The target was a DUF3168 domain-containing protein from Mycobacterium sp.

Target sequence: MPYLRLTSPPVDTEQRHRLAVELTDLVVRLLTPPPGRGRPTAEDTRARTTVQFTPYDPDALAIGGTMMADSGGRDVTLEFSDWGLSLRRQKVIAHELTDALSRLLGVEDIDAVNVRFHRYRPRDFAVGGVLLAQRIPVVARVAKLLAG

Starting binder sequence: MNEQVKKIRKRLFEIIAELQKLKTQEEKVKFLDEQMKKLLEESLKKYPELEMAVFPDRYITPEGLFSDVHVIINTPDGESYDILVEVDLNPVN

Modelled complex:
Amino acid sequence: MPYLRLTSPPVDTEQRHRLAVELTDLVVRLLTPPPGRGRPTAEDTRARTTVQFTPYDPDALAIGGTMMADSGGRDVTLEFSDWGLSLRRQKVIAHELTDALSRLLGVEDIDAVNVRFHRYRPRDFAVGGVLLAQRIPVVARVAKLLAG
Amino acid sequence: MNEQVKKIRKRLFEIIAELQKLKTQEEKVKFLDEQMKKLLEESLKKYPELEMAVFPDRYITPEGLFSDVHVIINTPDGESYDILVEVDLNPVN
Repeated sequence: MPYLRLTSPPVDTEQRHRLAVELTDLVVRLLTPPPGRGRPTAEDTRARTTVQFTPYDPDALAIGGTMMADSGGRDVTLEFSDWGLSLRRQKVIAHELTDALSRLLGVEDIDAVNVRFHRYRPRDFAVGGVLLAQRIPVVARVAKLLAG
Repeated sequence: MNEQVKKIRKRLFEIIAELQKLKTQEEKVKFLDEQMKKLLEESLKKYPELEMAVFPDRYITPEGLFSDVHVIINTPDGESYDILVEVDLNPVN
């Protein structure tokens, strides 16, 4: 389940709502597999994509020992959490998210946009008190029996 | 790593090596799907104490078609393994 945490300079309500839609649409495009039996749809991916906003006070973020309020910097961090992130997939996601965030937040220096990947294992994630590791093998066995 | 998991992982890499000998994307996709189902079936027959699932998660990039293949294995001692292998599904020129 993709989880995006955006740490950025403050953004107004309209821009934040636009970011929520545009980042979600981007994730849906990047993570939805080609259509097939037992594969998640675009709607499935969308429903499971979370975007959380964490704007910083310019006097509460320092880089290189200098506060953003003093440097005028507009550095942006996106934390991207999912299971099953290969290096090639992370390269594509990092590129696409950096370009989108630079455009949507007006950050012209793309080196001020950084993306951090947090890969979790099925034993590191739970929904409703049940680990993903407990669900996936059962679902796969049932799908195999019905398909076969 | 559990010895049964090591053997499943070895078989997975053997399958991927055979896949790379195929020429077309269509052949590679069909082979991967068939062999992942076969890997799951054979592994559960050989190691009935395991819980196991296989996910060939395909995706498209500017460099072409790839798959992140996940093999999830839960052992009776309570350990959980996620074997992730990236597979290149592009045709051979």

All structures and effects on binding described here were computational predictions, not measurements.

Asp57Gln and Asp68Asn, made together in the starting binder, were expected to weaken the complex greatly. Both aspartates had formed salt bridges with target Arg89, and Asp68 had also hydrogen-bonded to the side chain and backbone of target Ser86. The candidate could not be placed reliably. Removing the negative charges beside Arg89 was a plausible cause, although the two substitutions could not be separated.

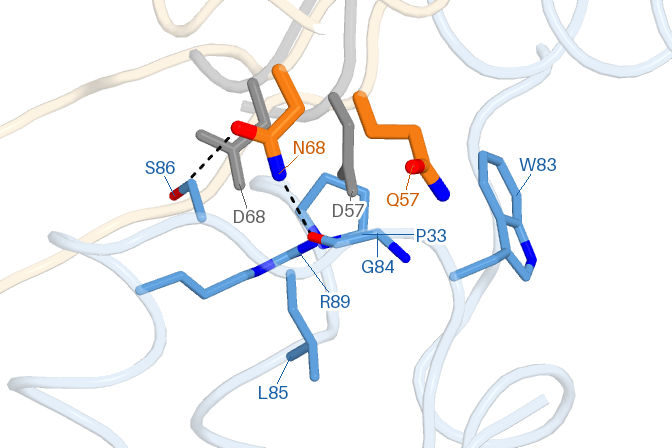
Asp57Gln and Asp68Asn near target Ser86 and Arg89, with old side chains in gray, new ones in orange and target residues in blue. These views use one predicted model apiece and draw its polar contacts as dashes; the discussion ignores those that don't recur across predictions.

With Lys37Gln and Phe66Asp installed, the candidate was predicted to be a far inferior binder. Lys37, in the binder's second helix, had made no consistent target contact, whereas Phe66, on the second strand, had rested against target Arg88. No dependable binding mode emerged, suggesting that a carboxylate might not replace an aromatic face even beside an arginine, though Lys37Gln may have contributed.

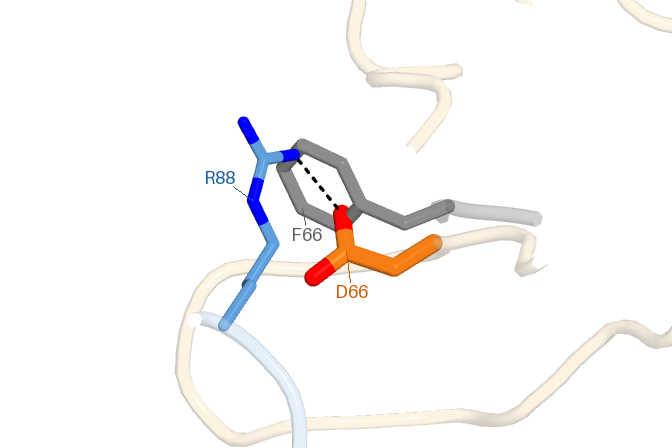
Phe66Asp beside target Arg88.

Carrying Asp57Ser alone, the modelled complex appeared about as stable as the parent's. On the first strand, the salt bridge to target Arg89 became a hydrogen bond, and binder Ile60 gained contact with target Pro34. A charge at position 57 thus seemed dispensable, but the substitution was not retained.

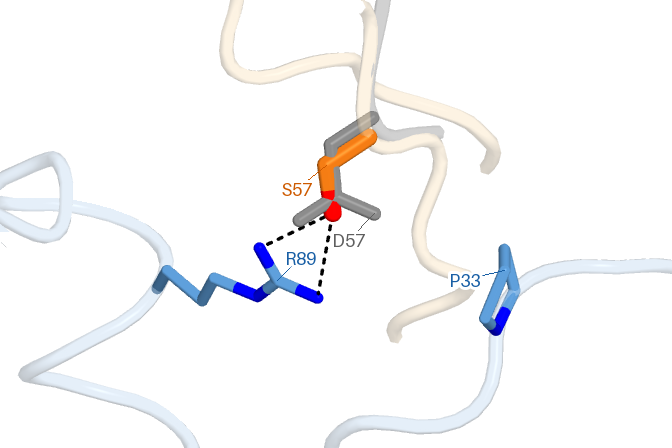
Asp57Ser with target Pro33 and Arg89.

The Phe66Trp and Leu84Glu candidate, set against the parent, was a weaker predicted binder. Phe66 had lain against target Arg88, and Leu84, on the third strand, against target Gly84 and Leu85. The new arrangement was uncertain; either a larger ring or a charge at a nonpolar contact could have disturbed the fit.

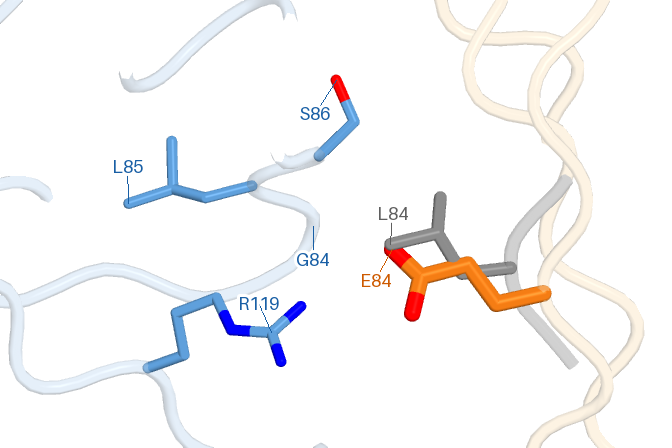
Leu84Glu near target Gly84, Leu85 and Ser86.

Tyr59Ile with Ser80Val sharply diminished computed binding. Tyr59, on the first strand, had hydrogen-bonded to target Ser86 while leaning on Arg89, and binder Ser80 had touched target Arg123. Both substitutions removed a hydroxyl, and isoleucine could not reproduce tyrosine's hydrogen bond, but without a credible model of the complex neither could be singled out.

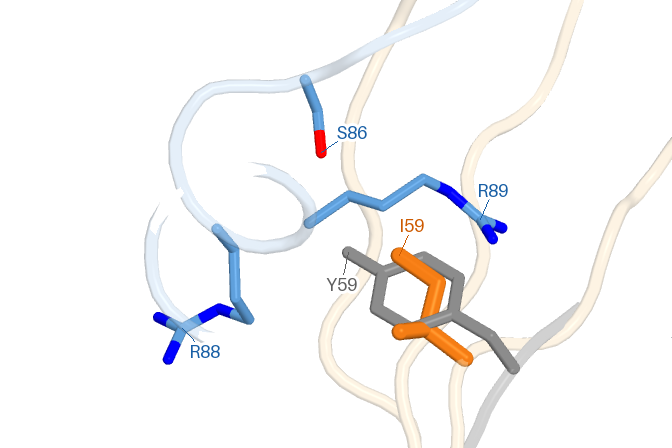
Tyr59Ile near target Ser86, Arg88 and Arg89.

For Asp68Ser with His70Trp, predicted affinity fell steeply, and the binder found no settled position. On the second strand, Asp68 had engaged target Ser86 and Arg89, while His70 had lain against target Trp83 and Gly84. Serine lacked the aspartate's charge and reach, and tryptophan may have crowded the neighbouring surface.

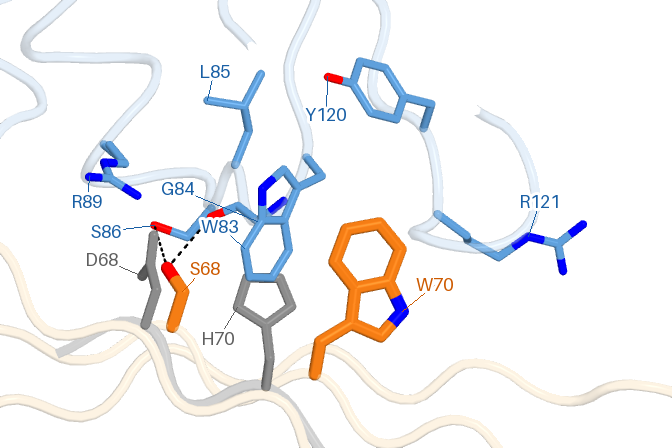
Asp68Ser and His70Trp near target Trp83, Gly84, Ser86 and Arg89.

Met52Leu with Asn74Ile was expected to weaken the complex. Binder Met52 had only grazed target Pro137, Ala140 and Arg141, whereas Asn74, on the second strand, had hydrogen-bonded to the backbone of target Ala133. Isoleucine's side chain could offer no such bond, a possible explanation, although the candidate's own contacts remained unresolved.

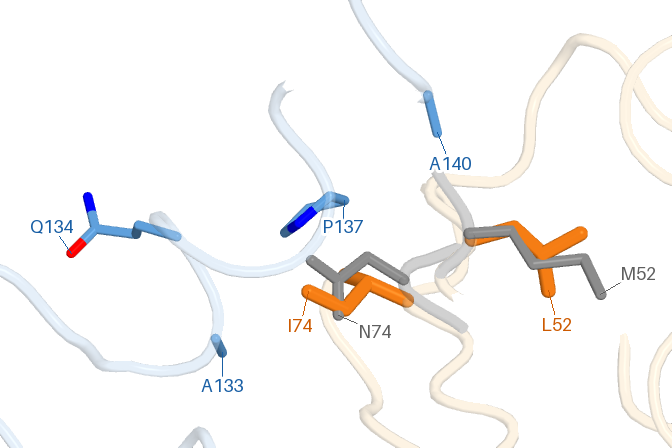
Met52Leu and Asn74Ile near target Ala133, Pro137 and Ala140.

With Leu50Ile installed, the candidate was predicted to be a roughly equivalent binder, and the parent was kept. This loop position lost its backbone hydrogen bond to target Arg141, and binder Glu86 lost its bond to the backbone of target Arg88. Neither appeared essential.

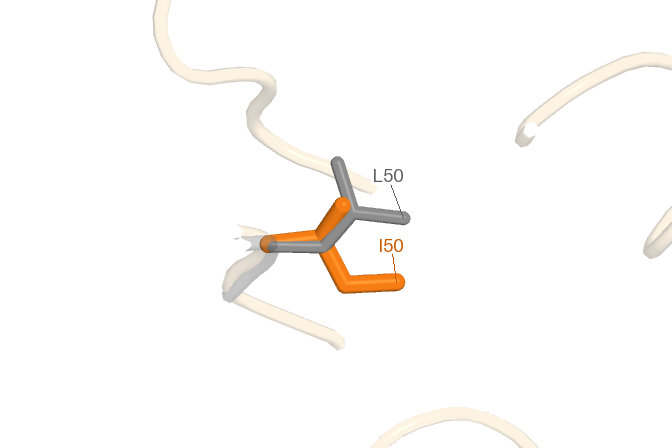
Leu50Ile, with no target residue near enough to be drawn.

Carrying His70Gln, the complex appeared about as stable in prediction as the parent's, which again remained in place. Glutamine kept the contact with target Trp83 but not Gly84. Binder Glu51 also left target Pro137, and binder Glu86 lost its bond to the target Arg88 backbone. Position 70 apparently did not require a ring.

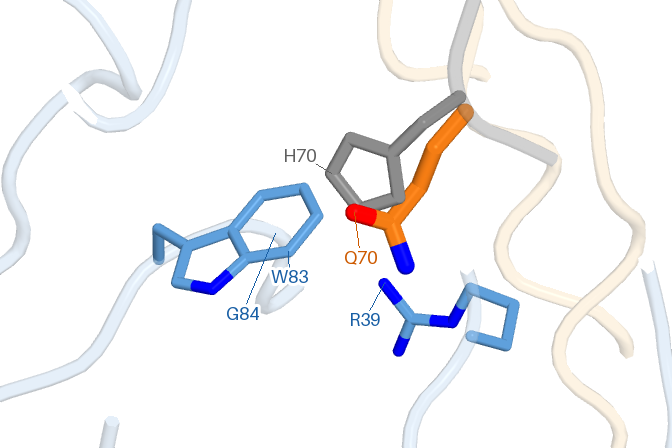
His70Gln near target Trp83 and Gly84.

The Ala53Arg and Phe66Leu candidate was computed to bind far more weakly than the parent. Ala53, on the first strand, had sat against target Ile136, and binder Phe66 against target Arg88. No trustworthy placement was obtained. A long cation at a small hydrophobic contact could have been responsible, as could loss of the aromatic ring.

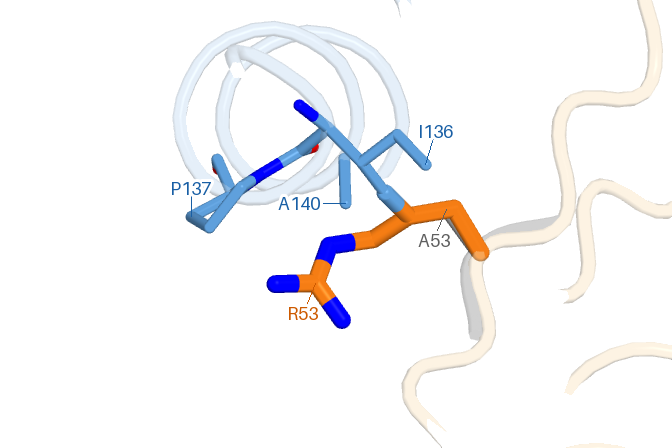
Ala53Arg near target Ile136, Pro137 and Ala140.

Phe55Tyr with Leu84Ile diminished predicted binding. Binder Phe55 had nestled against target Trp83 and Ile136, and binder Leu84 against target Gly84 and Leu85. Although both substitutions were conservative, the binder's orientation became uncertain, perhaps because these nonpolar contacts tolerated an added hydroxyl or altered branching poorly.

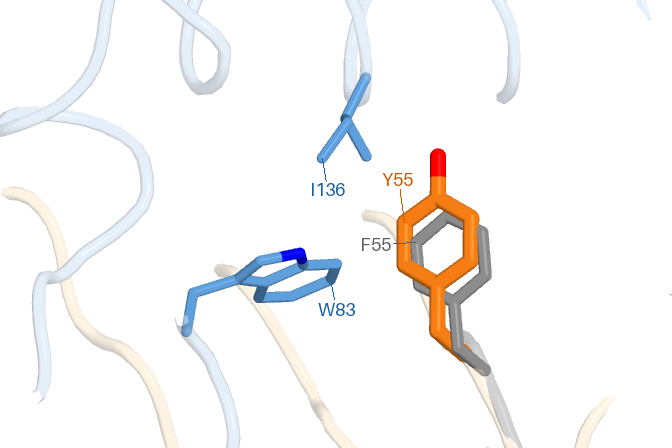
Phe55Tyr beside target Trp83 and Ile136.

For Glu63Asp, modelled affinity stayed about level, and the substitution was not adopted. The shorter acid preserved this loop's salt bridge with target Arg88, suggesting that either side-chain length could deliver the charge.

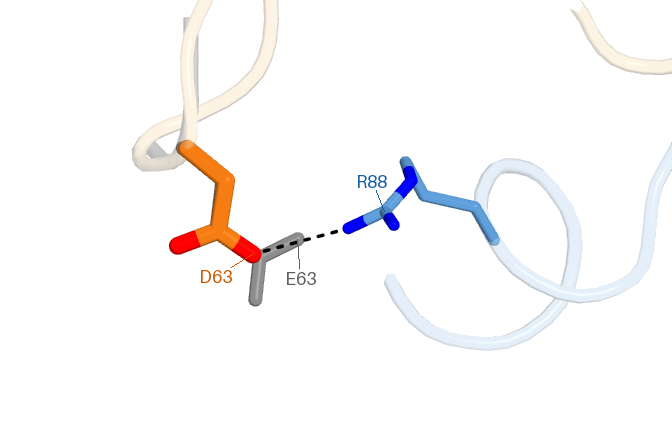
Glu63Asp beside target Arg88.

Asp57Ser with Thr61Ala was expected to strengthen the complex, and this candidate became the parent. Ser57 again hydrogen-bonded to target Arg89. In the adjoining loop, Thr61 had touched target Val92, whereas Ala61 lay against Arg88; binder Glu86 lost its bond to that arginine's backbone. Because Asp57Ser alone had been neutral, the gain implicated Thr61Ala, by itself or in concert with the serine. The smaller residue may have let the loop settle against Arg88.

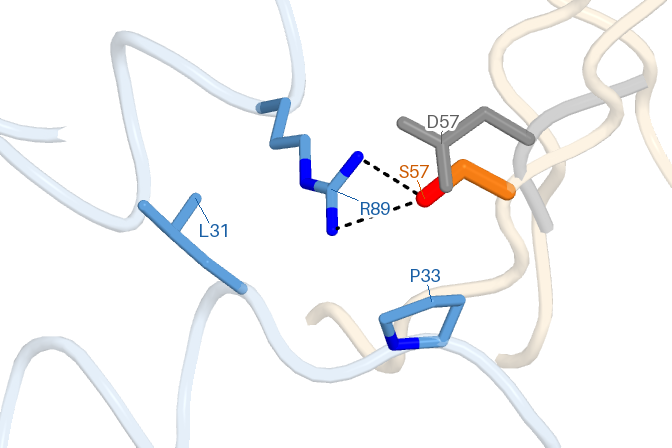
Asp57Ser near target Leu31, Pro33 and Arg89.

With Ser57Leu installed, the candidate was predicted to be an inferior binder to the new parent. The hydrogen bond to target Arg89 disappeared, and leucine merely brushed target Trp83 and Arg89. Since aspartate and serine had both served here, the position seemed to suit a small polar partner for the arginine.

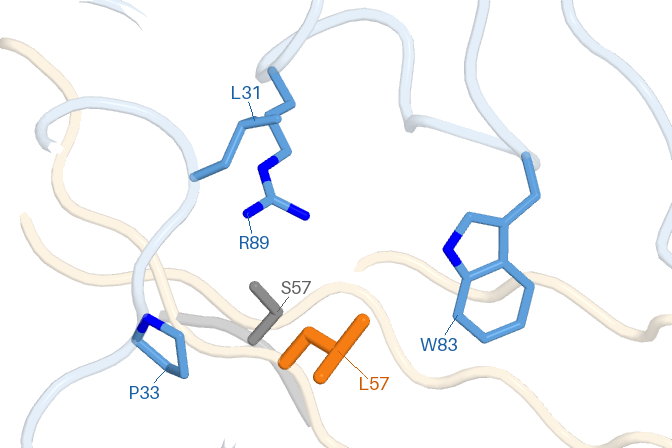
Ser57Leu near target Pro33, Trp83 and Arg89.

Carrying Arg58Pro and Asp82Tyr, the modelled complex appeared more stable than the parent's, and both substitutions were carried forward. Pro58 kept the arginine's contact with target Pro34 while removing a positive charge that had lain near target Arg39 in the starting design. On the third strand, Asp82 had hydrogen-bonded to target Trp83, whereas Tyr82 spread across Trp83, Arg121 and Pro122. Broader packing or reduced repulsion may have outweighed the losses elsewhere: binder His70's bond to the target Gly84 backbone, Ile72's contact with target Trp83, and Glu86's packing against target Ser86.

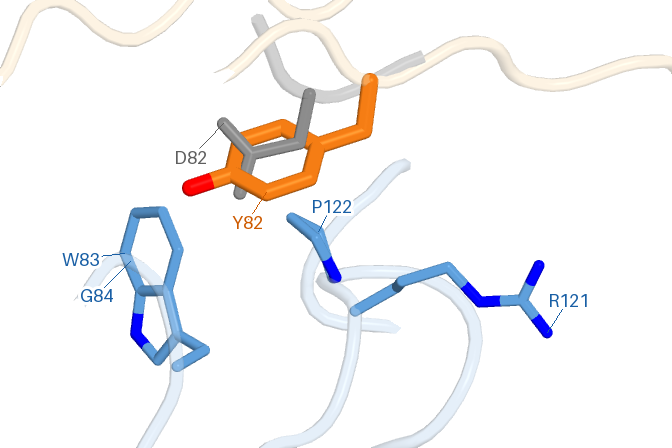
Asp82Tyr against target Trp83, Gly84, Arg121 and Pro122.

The Tyr59Gln and Tyr82Ile candidate, set against this parent, was a much weaker predicted binder, with no well-defined complex. Tyr59 had bonded to target Ser86 and lain along Arg88 and Arg89, while Tyr82 had covered target Trp83, Arg121 and Pro122. Neither replacement offered a flat aromatic surface, although their separate costs remained unknown.

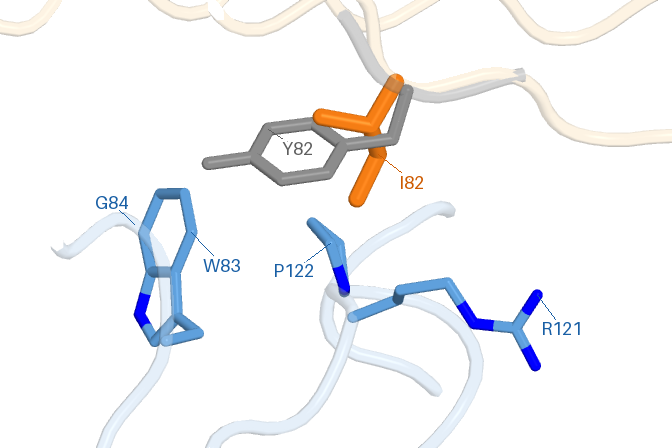
Tyr82Ile, laid onto the parent's pose, near target Trp83, Arg121 and Pro122.

His70Asn enhanced predicted binding and was retained. Histidine had contacted target Trp83 and Gly84, whereas asparagine touched only Trp83, so the contacts did not explain the gain. Glutamine had been neutral here in an earlier parent; the shorter amide may have fitted better alongside binder Tyr82.

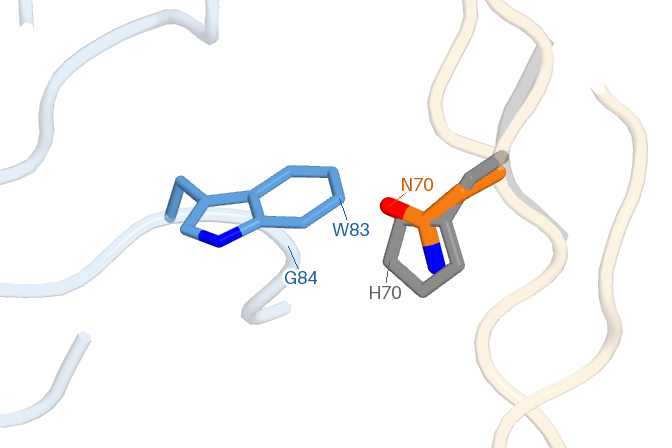
His70Asn beside target Trp83 and Gly84.

The best design overall combined Asp57Ser, Arg58Pro, Thr61Ala, His70Asn and Asp82Tyr. It was predicted to bind far better than the starting design, through a confidently modelled interface.

Final binder sequence: MNEQVKKIRKRLFEIIAELQKLKTQEEKVKFLDEQMKKLLEESLKKYPELEMAVFPSPYIAPEGLFSDVNVIINTPDGESYYILVEVDLNPVN

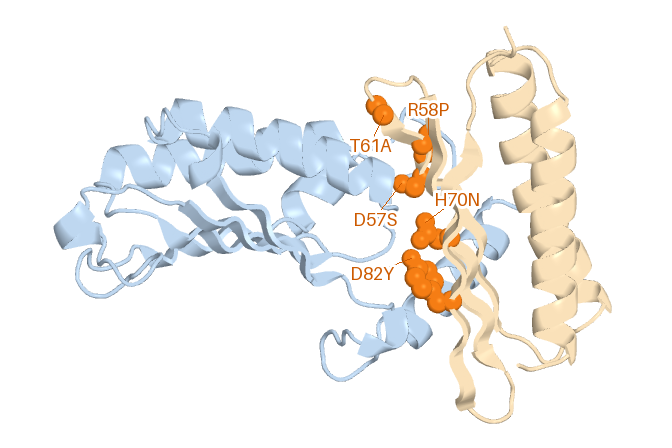
The whole final complex, with the target in pale blue, the binder in pale orange and side chains differing from the start as orange spheres.

The predictions favored a binder whose strands met target Ser86, Arg88 and Arg89 with both acids and aromatic rings. Binder Asp68 and Glu86 hydrogen-bonded to Ser86 and paired with Arg89 and Arg88, respectively, while either acid at binder position 63 reached Arg88. Binder Tyr59 and Phe66 supplied flat surfaces against the arginines, supported by a small polar residue at 57 and alanine at 61.

Around target Trp83 and Pro122, the favored binder residues were tyrosine at 82 and a compact amide at 70. Nonpolar binder residues Ala53, Phe55, Ile72 and Leu84 covered target Pro137, Ile136, Pro122 and Leu85. At the margins, binder Pro58 met target Pro33 and Pro34, Asn74 bonded to the target Ala133 backbone, and Asp33 and Glu79 paired with target Arg39 and Arg123.

The predictions argued most directly against leucine at binder position 57. They also disfavored replacing Asp68, Tyr59, Phe66 or Tyr82, or adding charge or bulk at the nonpolar contacts, although these warnings rested on paired substitutions whose individual effects were never isolated.